Designing a minibinder against a secreted protein

Target, a secreted protein or one domain of it: MRKLLKGLLFAFVSQGALAASNATYLSCPGVDKRADDLVVVLDQQAGTASLQSGKSGEGLNFVSPASFGPKEVMWRYQSDRYPRKFSVDRVSLVLKVETTSTMTDKVYVESSTCTIVKPPSGAKF

Starting binder: SEAEEIVDEIIFLVERFFDDQENAVERSGLSEREKRRLKRILDRIYRIYQRILLRLRRRVRRAAQ

Backbone model:
Amino acid sequence: MRKLLKGLLFAFVSQGALAASNATYLSCPGVDKRADDLVVVLDQQAGTASLQSGKSGEGLNFVSPASFGPKEVMWRYQSDRYPRKFSVDRVSLVLKVETTSTMTDKVYVESSTCTIVKPPSGAKF
Amino acid sequence: SEAEEIVDEIIFLVERFFDDQENAVERSGLSEREKRRLKRILDRIYRIYQRILLRLRRRVRRAAQ
């Protein structure tokens, strides 16, 4: 009975990595034309959603807890100036981004039909 | 009106710009004290823009009545 280290600690870390490997990667180029490389990663096992773009700042490069409902996955970007709500429809793969102006209370809605893509296997960023 | 939409677009872009700048400060290699100082300066500048933009917005909305 060797207490292996592939043991609890490494297994726990491996569990986190396996949860990420179950993630769904969506290419969503139409939400922000300055970030046509936007990828959304939905990780139901971890309960998170993340956005990644090499062409945008932090507002499209973050990780958030997400609600995985039967029809859609929803999450938020918390900001005192530029709060956003996101949803992905599980059937249509439409990503909607609602951004609220905190000065005017006007809501800006942008959407993109996403496609499921392979994880970037060599990506370091 | 067109003028009202332009002003609201400018406001939205200004809000995004300051959020991006605060995030860039947070990502920087500066000390925590320097980050807090820069964020306070950015917030001060943002509030000046906010006052100006909201006043402009009210003027444009009245003119469109």

Every structure and outcome here was computed, so each reflects a prediction about the interface and none is a laboratory measurement.

1. The first step put leucine in place of Tyr49, a residue of the binder's second helix with no lasting contact with the target. Under this swap, interaction with the target was predicted to be favoured, and the variant became the reference, the design to beat. Leu49 made no lasting contact either, so the interface did not explain the gain. Leucine suits helices and may have steadied the binder itself.

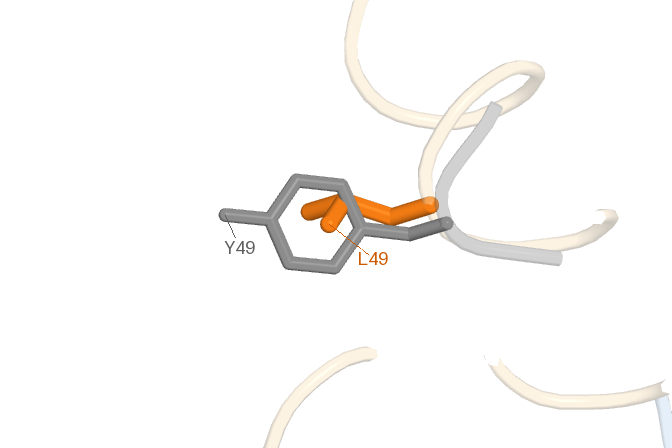
Leucine (orange) in place of Tyr49 (gray), with no target residue close enough to be drawn in the blue used for the target. Here and below, any dashes link polar atoms that lie close in one sampled model; the text follows the consensus of the predictions, so the two can differ.

2. Valine went in place of Phe12, which lay against target Tyr82, Thr99 and Tyr108, and threonine in place of Asp43, which formed a salt bridge with target Arg81. Predicted binding was on par with the reference, which was kept. Val12 packed only on Tyr108, and Thr43 merely grazed Arg81. Binder Glu15 lost a hydrogen bond to target Thr102 but settled against Arg81 and Tyr82, while binder Arg16 paired with target Asp32. Gains may have offset losses.

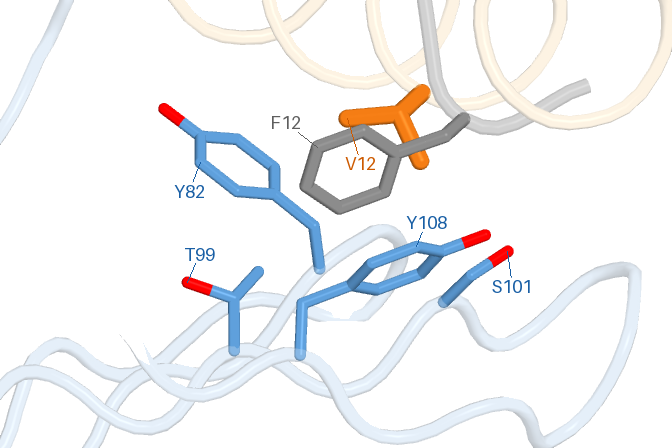
Valine in place of Phe12, with target Tyr82, Thr99, Ser101 and Tyr108.

3. Isoleucine went in place of Arg16, which rested on target Tyr82 and the like-charged Arg34, and threonine in place of Leu53, which only brushed target Met103. This form was predicted to grip the target far less tightly, and it was dropped. It could not be placed on the target with confidence. Both new side chains branch near the backbone, which can weaken a helix, but neither could be blamed individually.

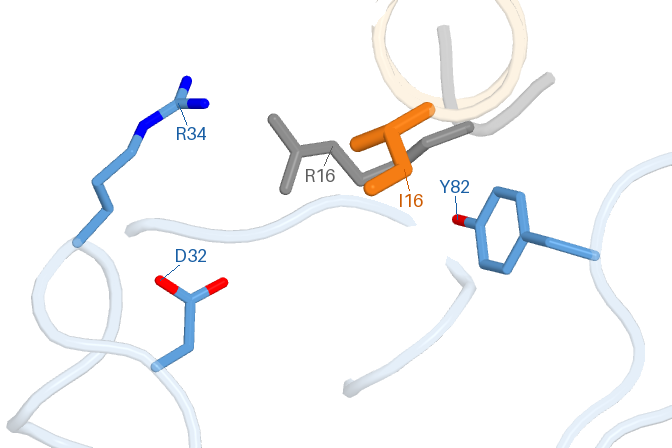
Isoleucine in place of Arg16, with target Asp32, Arg34 and Tyr82.

4. This step put glutamine in place of Arg57, which packed against target Thr104. Computed binding was far worse, and the reference stood. No reliable arrangement of the complex emerged. Since the swap came alone, arginine's reach or positive charge evidently mattered, although its modest contact hardly accounted for so large a loss.

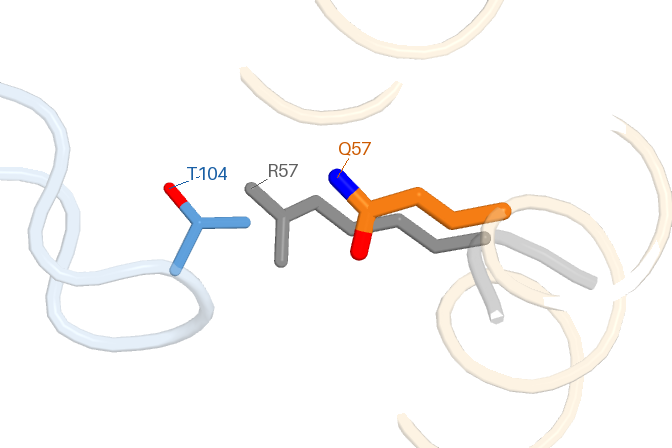
Glutamine in place of Arg57, with target Thr104.

5. Tyrosine went in place of Phe18, which grazed target Arg81, and aspartate in place of Glu22, which formed a salt bridge with the same arginine. One would expect this variant to bind more tightly, and it became the reference, carrying both swaps forward. Tyr18 now packed on Arg81, and the shorter Asp22 kept the salt bridge. An aromatic ring beside a carboxylate suits arginine's flat, positive end, though the credit could not be divided between the swaps.

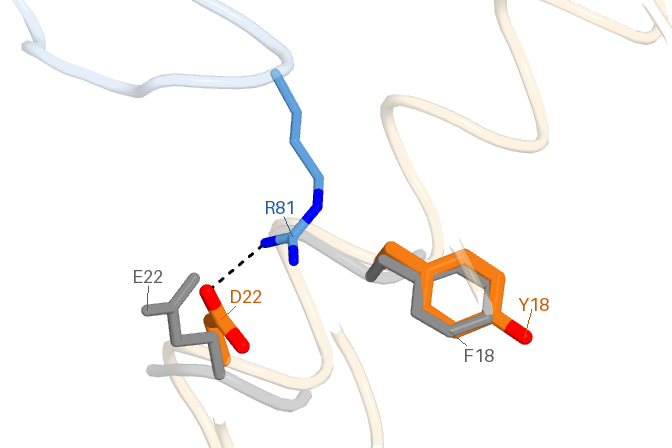
Tyrosine in place of Phe18 and aspartate in place of Glu22, with target Arg81.

6. Glutamine went in place of both Asp22, a charged partner of target Arg81, and Tyr46, which lay on target Arg81 and Met103. Interaction was predicted to be strongly disfavoured, and the swaps were discarded. Neither glutamine held a steady contact. The binder shifted, its Glu15 leaving Met103 and its Arg16 trading target Tyr82 for a salt bridge with target Glu110. Removing a charge and a ring together probably loosened the hold around Arg81.

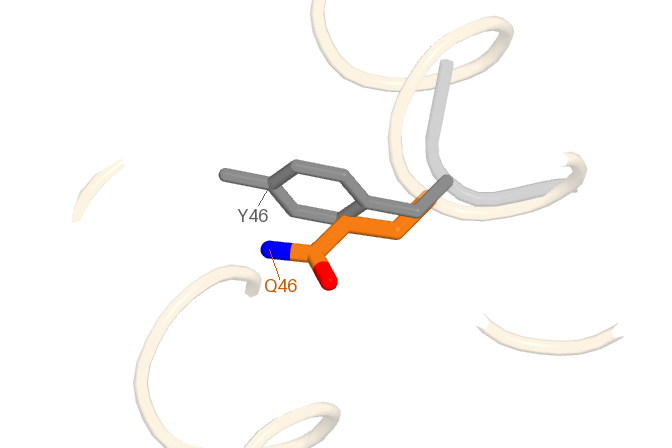
Glutamine in place of Tyr46, with the designs superposed and no target residue near enough to draw.

7. Glutamate went in place of Asp43, which paired with target Arg81, and leucine in place of Gln50, which packed on target Met103. The variant was expected to show much weaker binding than the reference and was set aside. Both new residues kept those contacts, but binder Tyr18 came off Arg81 and binder Tyr46 off Met103. Swaps that looked chemically reasonable may thus have disturbed their neighbours' packing.

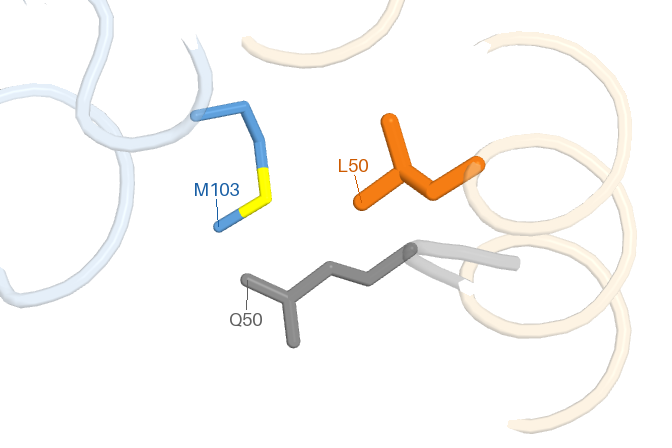
Leucine in place of Gln50, with target Met103.

8. Glutamate went in place of Asp8, which packed on target Lys106 and formed a salt bridge with it, and phenylalanine in place of Tyr46, which lay on target Arg81 and Met103. In the prediction this form gripped less tightly, so the reference stayed. Glu8 kept the salt bridge without the packing, and Phe46 retained its ring contacts. The cost could have come from the longer, more flexible acid or from the missing hydroxyl.

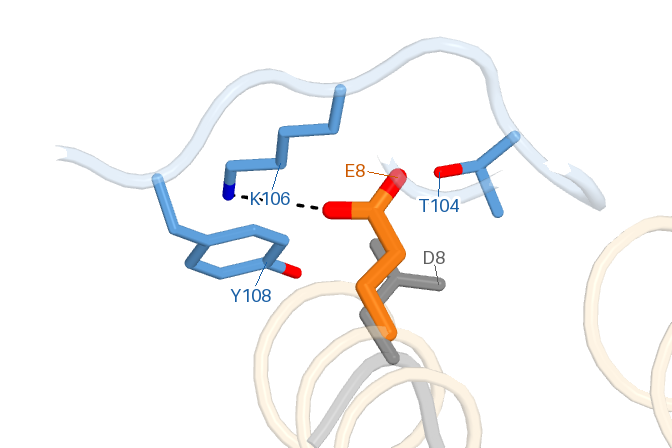
Glutamate in place of Asp8, with target Thr104, Lys106 and Tyr108.

9. Phenylalanine went in place of Leu42 and lysine in place of Leu53, leucines that only skimmed target Arg81 and Met103, respectively. Under these swaps, modelled binding was far worse, and neither was kept. Phe42 found no steady partner, and Lys53 just reached target Met103 and Thr104. The binder moved, taking its Ile11 off those two residues and undoing the packing of its Asp8 on target Lys106. Added bulk or charge at the edge of the interface may have pushed it out of position.

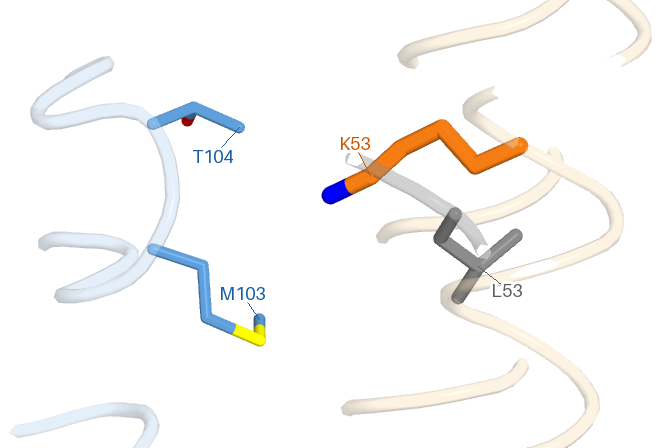
Lysine in place of Leu53, with target Met103 and Thr104.

10. This step put glutamine in place of Tyr46 alone, removing the ring that lay on target Arg81 and Met103. One would expect the variant to bind far more weakly than the reference, which was retained. Gln46 packed on Arg81 and hydrogen-bonded to it but no longer rested on Met103, and binder Tyr18 lost its packing on Arg81. A new hydrogen bond was apparently a poor exchange for a broad ring spanning both target side chains. This swap could also have accounted for much of the loss in step 6.

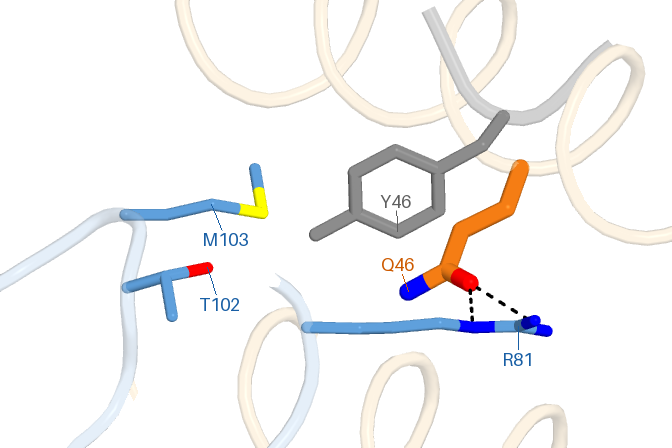
Glutamine in place of Tyr46, with target Arg81, Thr102 and Met103.

11. Histidine went in place of Glu15, which packed on target Ser101 and Met103 and hydrogen-bonded to Ser101, Thr102 and the backbone of Thr102 and Met103. Interaction was computed to be heavily disfavoured, and the swap was rejected. The prediction gave no trustworthy placement for the binder. A carboxylate can accept hydrogen bonds from hydroxyls and backbone amides at once, an arrangement that histidine's bulkier, mostly neutral ring probably could not reproduce.

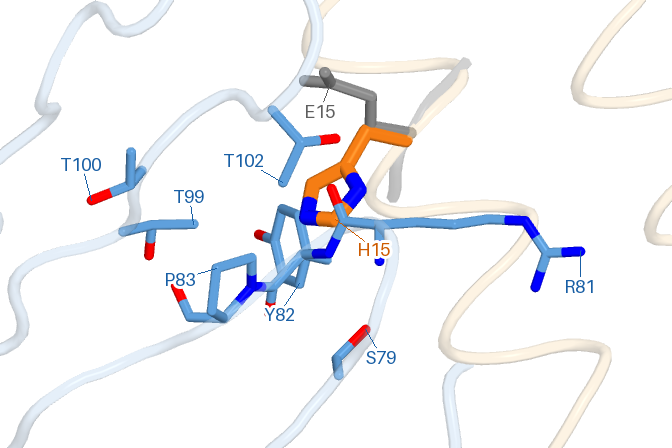
Histidine in place of Glu15, overlaid on the reference complex, with target residues including Arg81, Tyr82, Thr99 and Thr102.

12. Glutamate went in place of Asp19, which hydrogen-bonded to target Tyr77 and Ser79 and packed on target Tyr77 and Tyr82. Methionine went in place of Leu53, which brushed target Met103. Expected binding matched the reference, and the swaps were not adopted. Glu19 preserved the old contacts and added a salt bridge with target Arg81, while Met53 remained peripheral. With acids already beside Arg81, another may have had little to add.

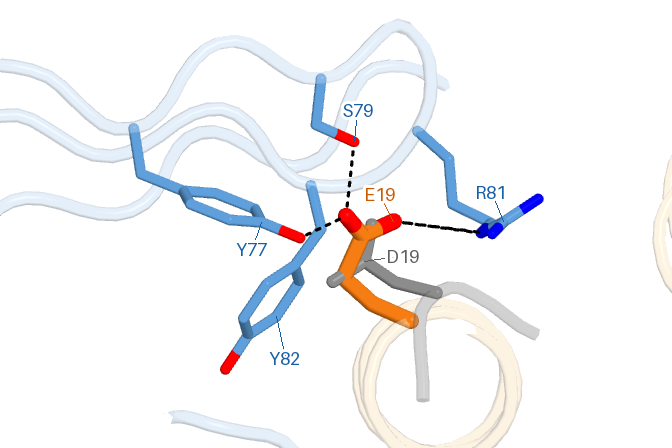
Glutamate in place of Asp19, with target Tyr77, Ser79, Arg81 and Tyr82.

13. Methionine went in place of Phe12, which lay against target Tyr82, Thr99 and Tyr108, and isoleucine in place of Leu42, which grazed target Arg81. This form was predicted to grip about as tightly, leaving the reference unchanged. Met12 packed on Thr99 and Tyr108, and Ile42 stayed marginal. As in step 2, binder Glu15 lost a hydrogen bond to target Thr102 with no net penalty. Position 12 seemed not to need a ring.

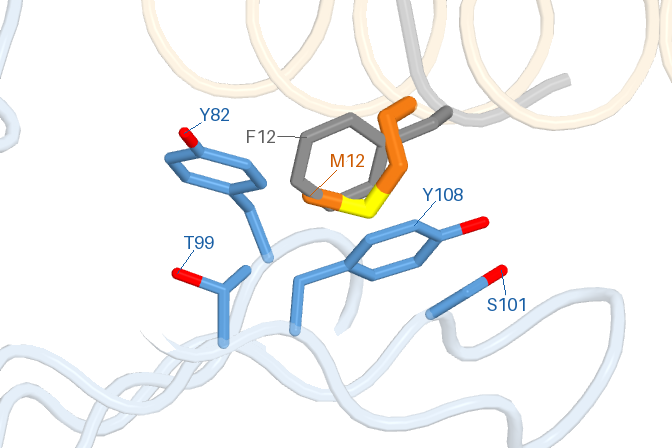
Methionine in place of Phe12, with target Tyr82, Thr99, Ser101 and Tyr108.

14. Histidine went in place of Glu15, the hydrogen-bonding partner of target Ser101, Thr102 and Met103. With it came lysine in place of Arg27, which packed on target Gly59 and bonded to the backbone of target Gly59 and Asn61. Predicted binding was far worse, and the variant was dropped. The binder sat differently, with His15 on target Tyr82 and Lys27 bonded to the backbone of target Gly54. Given step 11, losing the glutamate was probably sufficient cause.

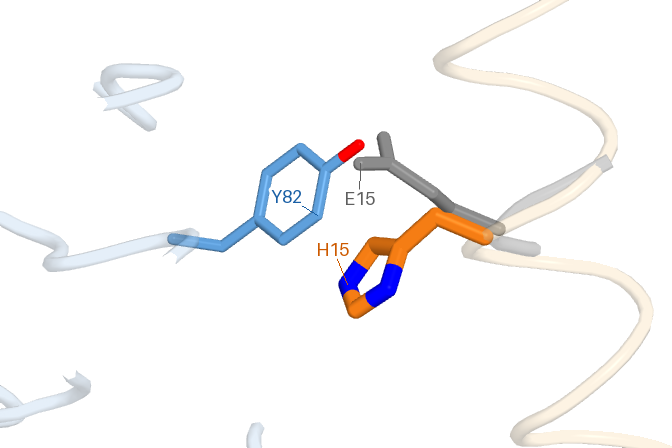
Histidine in place of Glu15, with the designs superposed and target Tyr82 drawn.

15. Isoleucine went in place of Arg16, which packed on target Tyr82 near target Arg34, and tyrosine in place of Leu53, which skimmed target Met103. One would expect much weaker binding from this variant, so the reference held. As in step 3, no convincing complex formed. The shared isoleucine was a suspect, but position 53 had changed both times, and step 9 had also fared badly with a swap there.

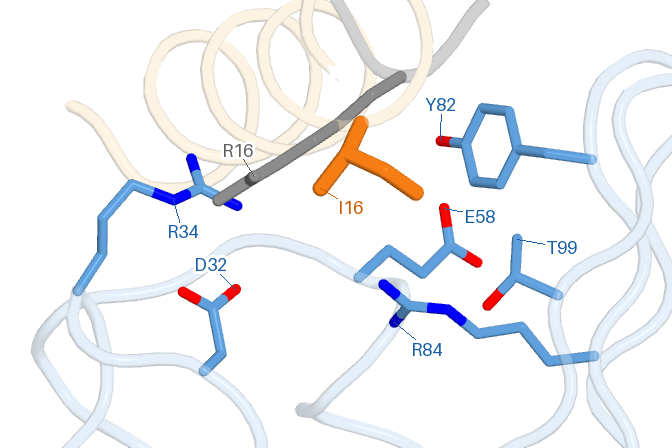
Isoleucine in place of Arg16, with target residues including Asp32, Arg34 and Tyr82.

16. Histidine went in place of Tyr18, which lay on target Arg81, and glutamate in place of Gln50, which lay on target Met103. Under these swaps, the modelled interaction was strongly disfavoured, and both were discarded. The new residues kept their partners, and His18 added a hydrogen bond to Arg81. However, the binder shifted, and its Asp19 lost hold of target Tyr77 and Ser79. The smaller ring or the charge beside nonpolar Met103 may have unsettled the fit.

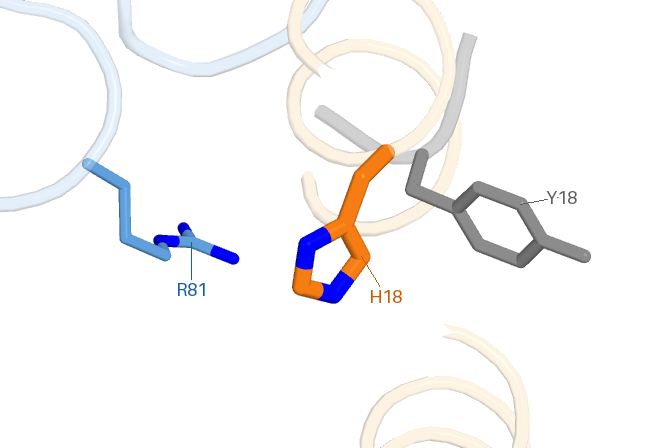
Histidine in place of Tyr18, with the designs superposed and target Arg81 drawn.

17. Leucine went in place of Arg16, which packed on target Tyr82 close to the positive target Arg34, and tyrosine in place of Asp20, which sat near the negative target Glu58. The variant was predicted to bind more weakly than the reference and was not kept. Leu16 packed on Arg34 and Tyr82. Tyr20 lay against target Ser56 and Gly59 and bonded to the Ser56 backbone, while binder Glu15 lost a hydrogen bond to target Thr102. With the like-charge pairings gone and contacts added, the interface offered no clear explanation.

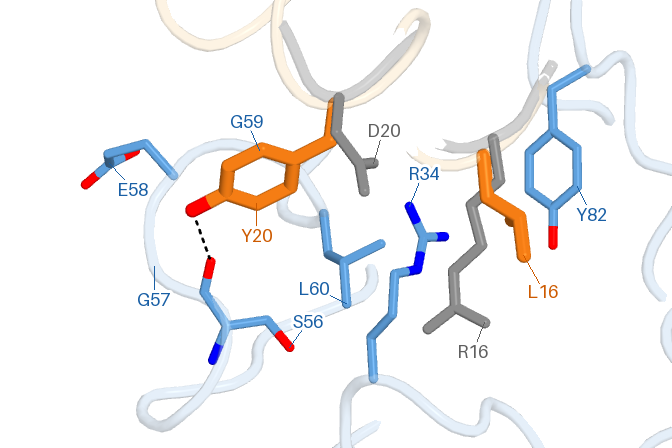
Leucine in place of Arg16 and tyrosine in place of Asp20, with target residues including Arg34, Ser56, Glu58, Gly59 and Tyr82.

18. Leucine went in place of Phe12, which packed on target Tyr82, Thr99 and Tyr108, and valine in place of Arg16, which packed on Tyr82 near target Arg34. This form was predicted to grip more tightly and became the reference. Leu12 only brushed Tyr82 and Thr99, while Val16 packed on Arg34 and Tyr82 without charge repulsion. Binder Glu9 gained a salt bridge with target Lys33, and binder Glu15 settled against target Arg81 and Tyr82, though it lost a hydrogen bond to target Thr102. The smaller pair may have let the helix seat more closely. Valine's presence also argued against branching alone as the trouble with isoleucine.

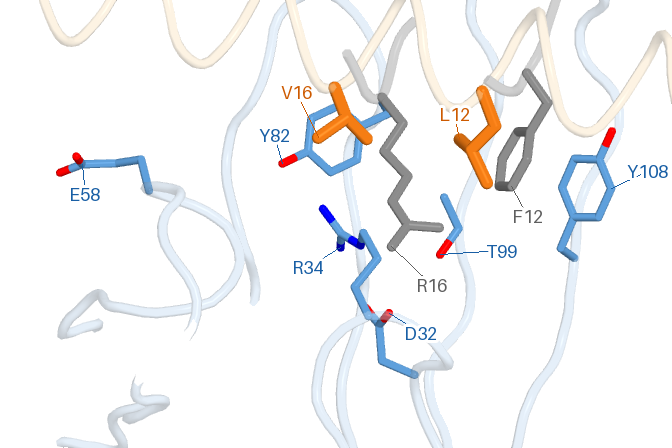
Leucine in place of Phe12 and valine in place of Arg16, with target residues including Arg34, Tyr82, Thr99 and Tyr108.

The design from step 18 was the best overall, with a confidently modelled interface and far better predicted binding than the start. It carried Leu12, Val16, Tyr18, Asp22 and Leu49.

Final binder: SEAEEIVDEIILLVEVFYDDQDNAVERSGLSEREKRRLKRILDRIYRILQRILLRLRRRVRRAAQ

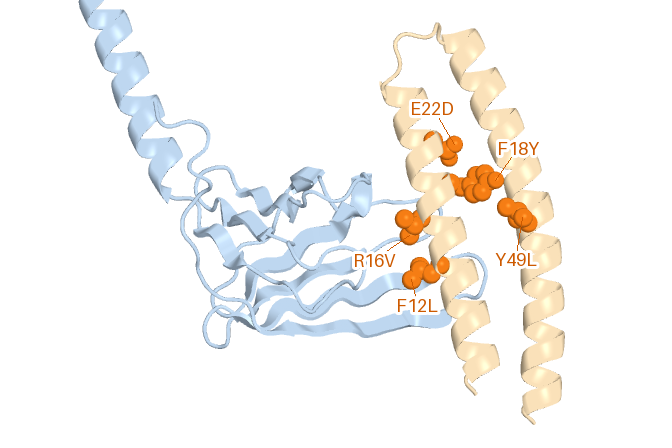
The whole final complex, with the target pale blue, the binder pale orange and the side chains that differ from the start as orange spheres.

The predictions favoured a binder that held two neighbouring loops of the target. On the stretch from target Ser101 to Thr104, they favoured glutamate at binder position 15 for hydrogen bonds and the long, positive arginine at 57, supported by packing from binder Ile11, Gln50 and Leu54. Around target Arg81, they favoured tyrosine at 18, aspartate at 22 and an aromatic ring at 46, preferably tyrosine, that also reached target Met103. Either acid at 19 served target Tyr77 and Ser79. Near target Arg34 and Tyr82, the favoured pair was compact and nonpolar, leucine at 12 with valine at 16. Acids at 8 and 9 met target Lys106 and Lys33, and leucine was preferred to tyrosine at 49, away from the interface.

The clearest swaps to avoid, each predicted to be very costly alone, were histidine at 15 and glutamine at 46 or 57. Isoleucine at 16, leucine or glutamate at 50, and threonine, lysine or tyrosine at 53 were also suspect, though seen only in paired swaps. Overall, the predictions favoured preserving the fit around target Arg81 and Met103 over adding contacts for their own sake.